A nanobody against a Suppressor of fused-like domain

The target was a Suppressor of fused-like domain-containing protein from Eubacteriales, possibly a single domain of it: MQQKKYIFQILHKEIKLAPKVLAFADDTNENSIDIYIGEDRPDIGLNTYSTIGLSKFPVDLVCSDGREIRVEYIGMCNSDFSEFPNIVASCAFNIIKDNYICKPGMVAIDAIADYCDELEMKHIYYTIPIFWEKLQGIEYENIIINWLYMVPISDKELEYIEEFGDEKFEELLEEKNVDVFDIYRKSII

The starting binder was a 116-residue nanobody: EVQLVESGGGLVQAGGSLRLSCAASGSISDIIVMGWYRQAPGKQRVVVASILDDGSAFYSNSVKGRFTISRDNAKNTVYLQMNSLKPEDTAVYYCWLYAEDGNQYWGQGTQVTVSS

Predicted complex (target, then binder):
């Protein structure tokens, strides 16, 4: 089974309806990435977005048994924020073109700001996708595939992560019951 | 040059049944998923049902229990059995597929009209 087909089947079984699929090309048209869009999933007004096939590209990580670790991206965002699939694709091209080493705790600086500079949310923070437990530890041939959840964060939240670490930041998000799906949210710092 | 051809639409009374079919022809890479969408007058196109090549089928809440999607992988054909039809099922029904090469294909649509 081809890797793109395998990834799509896993996503589709979690989202459970026919998606909208968009293809994004880089500036040179040399590379492309498909984005799975679950419109109004999990709820009306909230879309789910995922890469399909980002895991074809290495992130130079291995697990303790020597198997290569690869990633796919997943995020949720307000349906009326039309730029989010562009943000997902742009972040994916960091891996495809720029050999970005992406793992939980990393941040894509200005990933949101490059598309909309009027929001407090400027960057994408990568973490474990707790809402989709089946999107972790996926075995495909001799690699392990993990989805990374894309959390919008502000400049001040980025500074907090740099000062106190990602574990403390995630504790703060939980303590304050932050709606991480709302890209229009205010900074909690 | 891939073509999707829908058939089986028409006029039917409420409570009736129709069976839609959609055959994909041409040089197609492996088909990942096939599905049916519909568009009522003045509304956005919305998903009705989808089916993976392993037979796993998924339905919108509005049709669950009344419609059944199936596929014949050897013929690259998808079917929609529509039972217990209601006037709100009136729409143009579109066939769709997504293939391993990243290409997506849409049919031209077939009209289903359910009279009360």
């Amino acid at each position: 089974m081809q890797q793109k087909k395998y990834i799509f089947q896993i996503l589709h079984k979690e989202i459970k309806l026919a998606p909208k699929v968009l293809a994004f090309a880089d500036d040179t048209n040399e590379n492309s990435i498909d984005i799975y869009i679950g419109e109004d999933r999990p709820d009306i007004g909230l879309n789910t977005y995922s890469t399909i096939g980002l895991s074809k590209f290495p992130v130079d990580l291995v697990c303790s048994d020597g198997r290569e670790i690869r990633v796919e991206y997943i995020g949720m965002c307000n349906s009326d924020f039309s730029e989010f699939p562009n943000i997902v694709a742009s972040c994916a091209f960091n891996i495809i073109k720029d050999n970005y080493i992406c793992k939980p705790g990393m941040v894509a600086i200005d990933a949101i700001a490059d598309y909309c500079d009027e929001l407090e949310m400027k960057h994408i923070y990568y973490t474990i996708p707790i809402f989709w437990e089946k999107l972790q530890g996926i075995e495909y041939e001799n690699i392990i595939i993990n989805w990374l959840y894309m959390v919008p964060i502000s400049d001040k939240e980025l500074e907090y992560i740099e000062e106190f670490g990602d574990e403390k930041f995630e504790e703060l998000l939980e303590e304050k019951n932050v709606d991480v799906f709302d890209i229009y949210r205010k900074s909690i710092i | 040059e891939v073509q999707l051809v829908e058939s089986g639409g028409g006029l039917v009374q409420a409570g009736g049944s129709l069976r839609l079919s959609c055959a994909a022809s041409g040089s197609i890479s492996d088909i990942i998923v096939m599905g049916w969408y519909r568009q009522a007058p003045g509304k956005q196109r919305v998903v009705v049902a989808s089916i993976l090549d392993d037979g796993s089928a998924f339905y919108s809440n509005s049709v669950k229990g009344r419609f059944t999607i199936s596929r014949d992988n050897a013929k690259n054909t998808v079917y929609l059995q529509m039972n217990s039809l209601k006037p709100e099922d009136t729409a143009v029904y579109y066939c769709w597929l997504y293939a391993e090469d990243g290409n997506q294909y849409w049919g031209q649509g077939t009209q289903v009209t359910v009279s009360s």

The target site comprised a lysine-rich helical face (K4, K5, F8, Q9, H12, K13), loop residues K16 to P19 and I52, and strand residues K20, V21 and D34. The nanobody's CDR1 and CDR2 mainly met the helix, its framework met the loop, and CDR3 spanned helix, loop and strands. Numbering runs sequentially along each chain, not by an antibody scheme. All structures and binding effects here were computed; none was measured.

The first design made two CDR2 swaps in the starting nanobody, S56G and F58E. S56 had only grazed target K13, while F58 lay against target H12, K13 and K16. The pair was predicted to be damaging, so the start remained the current lead. G56 had no steady contact, and E58 touched target H12, K16 and L17 without forming a salt bridge. Charge may have been a poor substitute for a ring's broad surface.

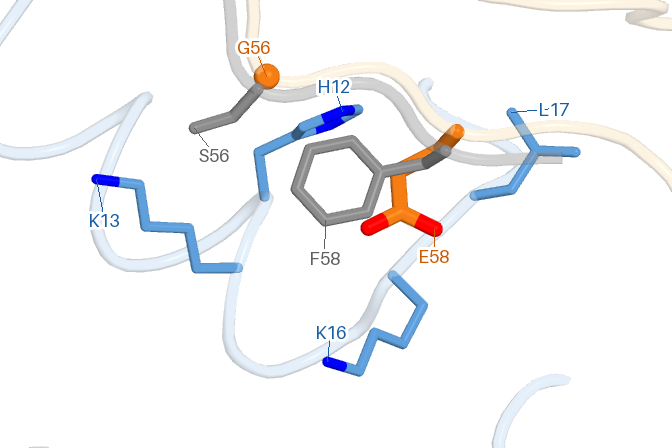
F58E and S56G near target H12, K13, K16 and L17, with old side chains gray, new ones orange and target residues blue. Dashes in these pictures mark polar contacts in a single prediction; only those that persist from model to model count as bonds in the text.

W96Y and Y98M altered CDR3. W96 had rested on target A18 and P19; Y98 had contacted target F8, V21 and I52 and hydrogen-bonded to D34. The predicted effect was severely damaging. No reliable binding pose emerged, perhaps because shrinking one ring and removing another left too little nonpolar contact.

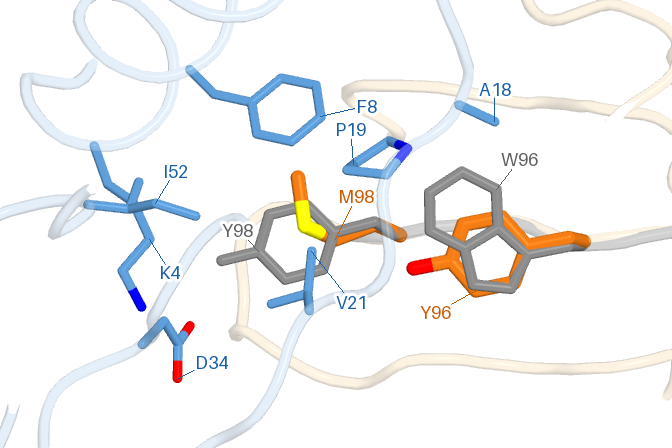
Y98M and W96Y, overlaid on the lead's pose, near target F8, A18, P19, V21 and D34.

Y98W came with G102L, also in CDR3. Y98 had occupied the patch around target F8 and V21, while G102 hardly reached target K4 and D34. This design was predicted to be advantageous and became the current lead. W98 met target F8, P19, K20 and V21, hydrogen-bonding to the P19 backbone, and L102 settled against target K4, F8 and D34. Elsewhere, binder S50 gained a hydrogen bond to the target L17 backbone, and Y37 lost one to P19. Leucine plausibly filled space that glycine had left empty, though neither swap was tested alone.

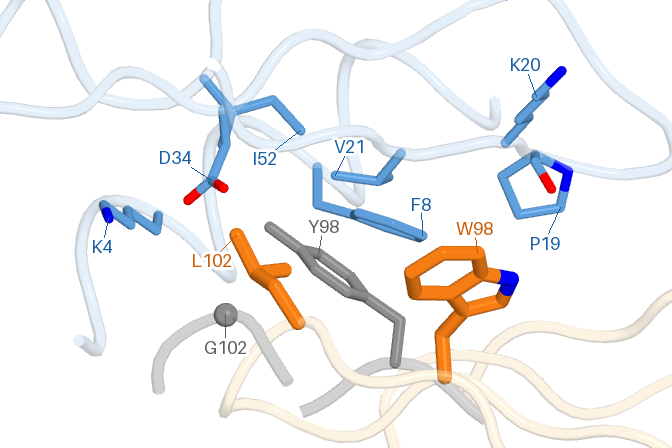
Y98W and G102L among target K4, F8, P19, K20, V21 and D34.

In CDR2, L52S and D54F replaced a leucine lying on target H12 and K13 and an aspartate salt-bridged to K13. Modelling rated them highly damaging. No dependable pose was found; losing both the packing and the charge partner for that lysine was a likely cause.

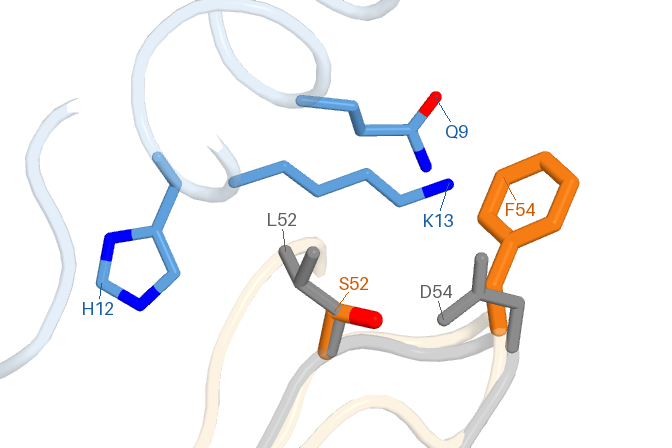
L52S and D54F, superimposed on the lead's pose, beside target Q9, H12 and K13.

The next design combined I32M in CDR1 with L102Y. I32 had touched target K5 and F8, and L102 target K4, F8 and D34. It was predicted to be strongly damaging. M32 kept the same partners, while Y102 contacted target K4, F8 and V21 and hydrogen-bonded to the K4 backbone. Binder W98, however, lost target F8, suggesting that the bulkier tyrosine crowded its neighbor.

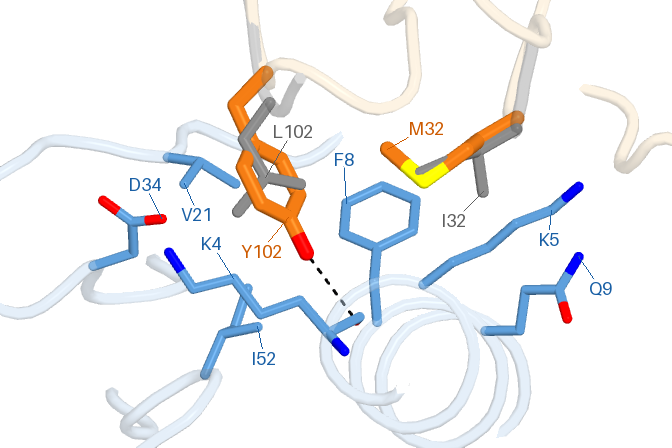
L102Y and I32M around target K4, K5, F8, V21 and D34.

L52F and W96Y changed the binder residues covering target H12 and K13, and target A18 and P19, respectively. The prediction was heavily damaging, with no trustworthy pose. W96Y had now appeared in two such designs, which cast suspicion on the smaller ring without clearing L52F.

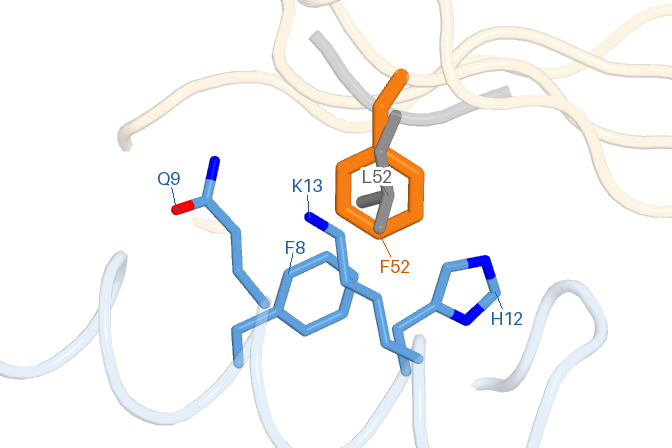
L52F beside target F8, Q9, H12 and K13.

I32V and V33T were conservative CDR1 swaps. I32 had leaned on target K5 and F8, and V33 on target F8 and H12. Together they were predicted to be very damaging, and the complex could not be placed with confidence. Trimming one side chain and making the other polar may have weakened the hydrophobic cover over target F8.

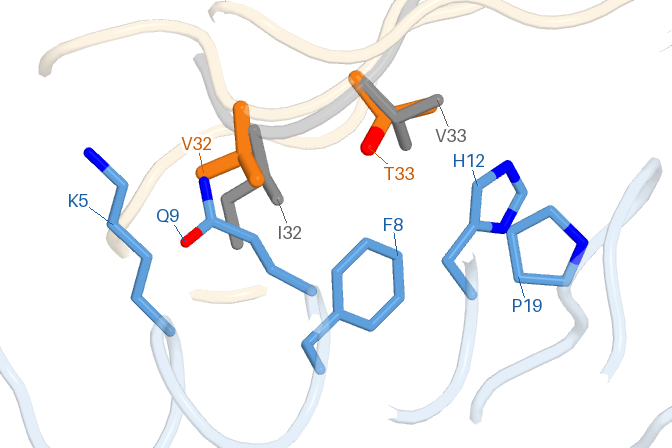
I32V and V33T near target K5, F8 and H12.

Another design paired L52Y with W96I, at the leucine against target H12 and K13 and the tryptophan against target A18 and P19. Its computed effect was severely damaging, and it lacked a credible pose. Smaller and larger replacements for L52 had fared alike, hinting at a close fit, although each came with a second swap.

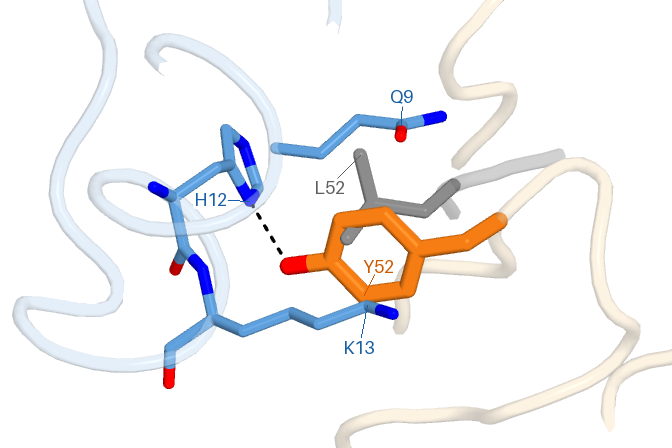
L52Y next to target Q9, H12 and K13.

D54W removed the aspartate paired with target K13, and L102Q replaced the leucine against target K4, F8 and D34. The two were predicted to be highly damaging. No convincing pose remained. Tryptophan cannot form a salt bridge, and polar glutamine probably suited the target's phenylalanine less well than leucine had.

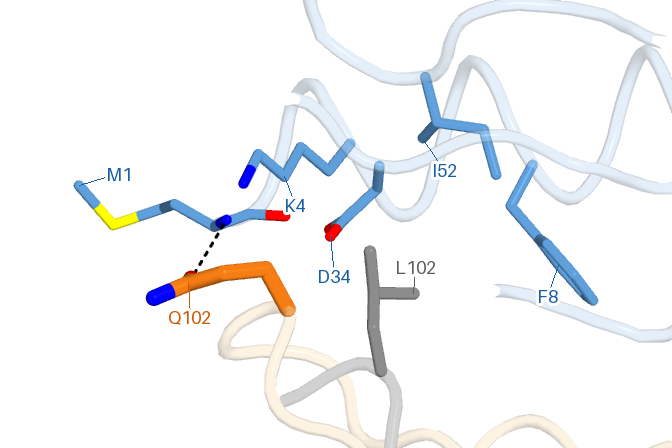
L102Q near target K4, F8, D34 and I52.

F58K and W98M exchanged two rings for flexible chains. F58 had spanned target H12, K13, K16 and L17, and W98 target F8 and P19 to V21. This combination was expected to be badly damaging and gave no settled pose. Both swaps gave up flat packing surface, and K58 probably faced repulsion from the target's lysines.

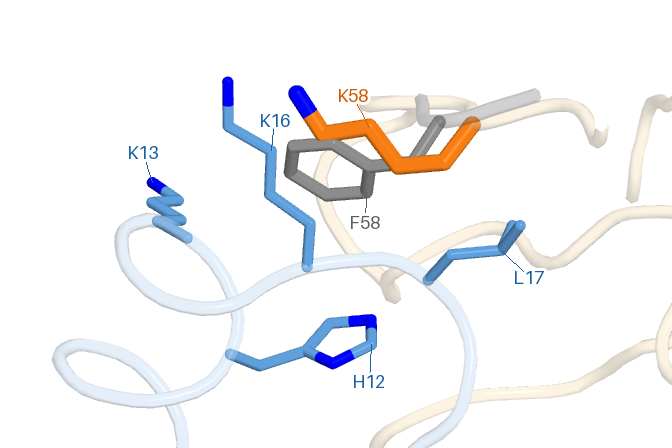
F58K beside target H12, K13, K16 and L17.

D30K in CDR1 and Y59I in CDR2 changed residues that only brushed target K5 and L17, respectively. They were predicted to be strongly damaging, leaving the pose uncertain. Such faint contacts explained little, though reversing a charge near the lysine-rich helix may have contributed.

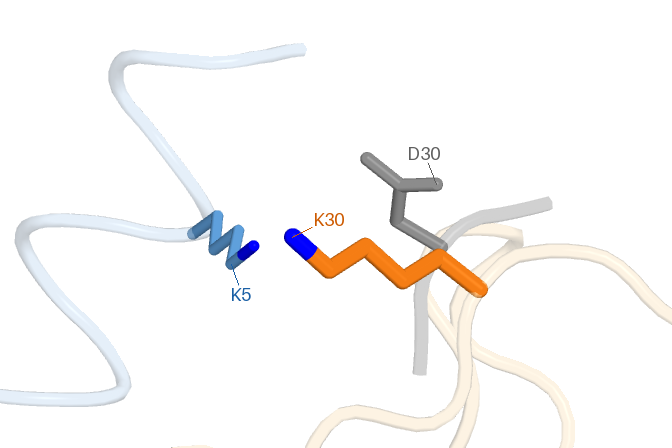
D30K near target K5.

Y59G was paired with W98Y, a return to the original tyrosine. Y59 had scarcely touched target L17; W98 had covered target F8 and P19 to V21 and hydrogen-bonded to the P19 backbone. The design was predicted to be advantageous and took over as the current lead, retaining L102. G59 stayed marginal. Y98 contacted target F8, P19 and V21 and hydrogen-bonded to the V21 backbone, while L102 also reached target I52. The smaller ring may have fitted better beside leucine, but an indirect effect of G59 was also possible.

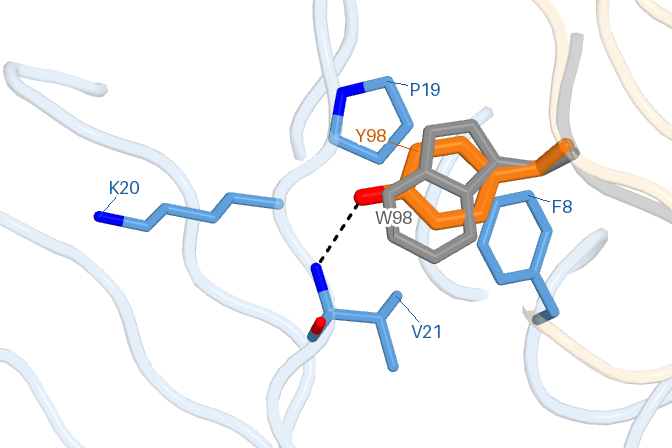
W98Y among target F8, P19, K20 and V21.

F58I and E100I put isoleucines in CDR2 and CDR3. F58 had lain across target H12, K13, K16 and L17, and E100 had formed a salt bridge with target K5. Predictions marked the design as very damaging. I58 reached only target K16, and I100 touched target M1 and K5 without the charge pairing. Hydrophobicity alone apparently replaced neither the ring's reach nor the acid's charge.

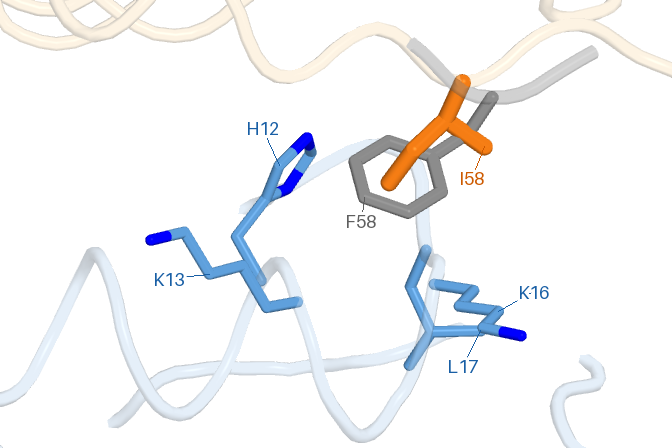
F58I near target H12, K13, K16 and L17.

D53P and F58R both fell in CDR2. D53 had salt-bridged to target K5 and hydrogen-bonded to Q9, while F58 covered the patch from target H12 to L17. A severely damaging effect was predicted, with no reliable pose. Proline removed the acid and may have distorted the loop, while arginine brought positive charge toward the target's lysines.

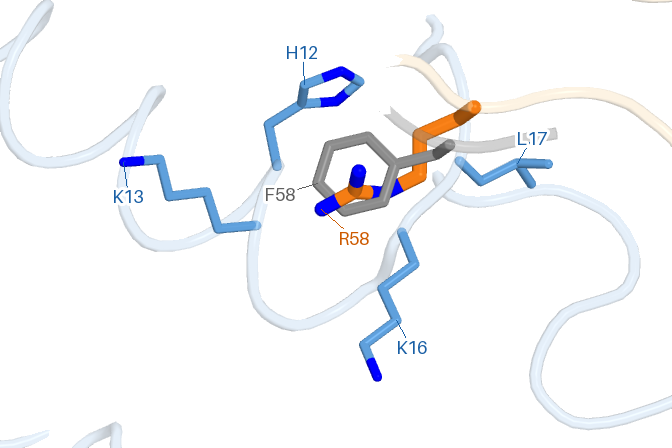
F58R beside target H12, K13, K16 and L17.

S56Y and Y98V changed a serine that skimmed target K13 and the tyrosine that met target F8, P19 and V21. The pair was predicted to be heavily damaging. Y56 packed against target K13, but V98 kept only target F8, and binder Q104 took up hydrogen bonding to the target V21 backbone. Valine was probably too short to bridge helix and strand.

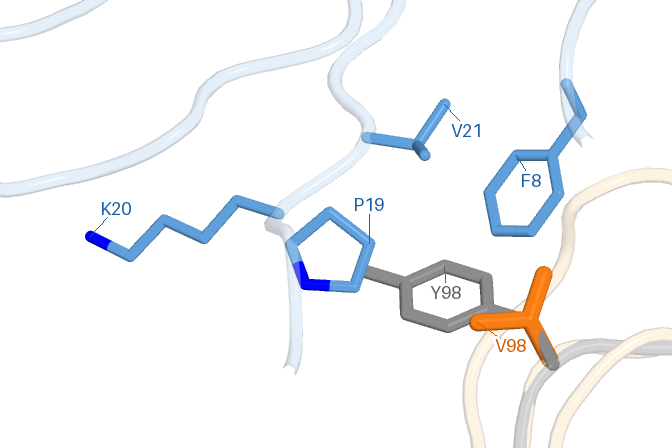
Y98V near target F8, P19, K20 and V21.

The best design overall carried Y59G and G102L, with tyrosine restored at 98. It was predicted to be greatly advantageous relative to the start, although its modelled interface was only moderately certain.

Its sequence was: EVQLVESGGGLVQAGGSLRLSCAASGSISDIIVMGWYRQAPGKQRVVVASILDDGSAFGSNSVKGRFTISRDNAKNTVYLQMNSLKPEDTAVYYCWLYAEDLNQYWGQGTQVTVSS

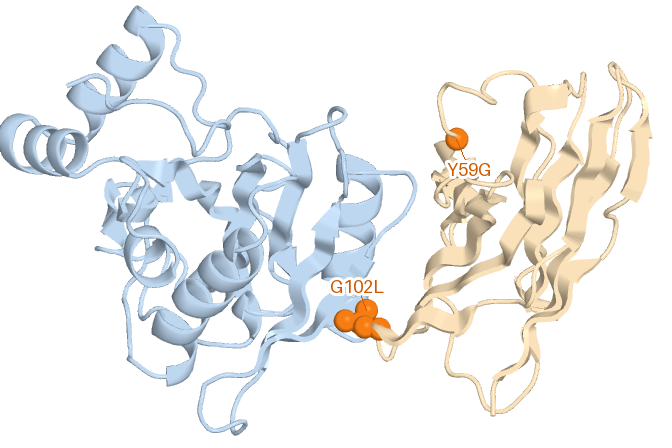
The whole final complex, with the target pale blue, the binder pale orange and side chains that differ from the start as orange spheres.

Because swaps came in pairs, the preferences at single positions remained inferences. The predictions favored nonpolar cover around target F8, supplied by binder I32, V33, L102 and a large aromatic at 98, preferably tyrosine when accompanied by G59. They favored binder W96 over target A18 and P19, next to framework Y37 and V47, and binder L52 and F58 against target H12 and K13, with S50 hydrogen-bonding nearby. The target's lysines were best matched by acids: binder D53 and E100 for K5, and D54 for K13. The changes to avoid, on these predictions, were removing those acids, adding positive charge near the helix, resizing L52, giving up the rings at 58, 96 or 98, and putting a bulkier or polar side chain at 102.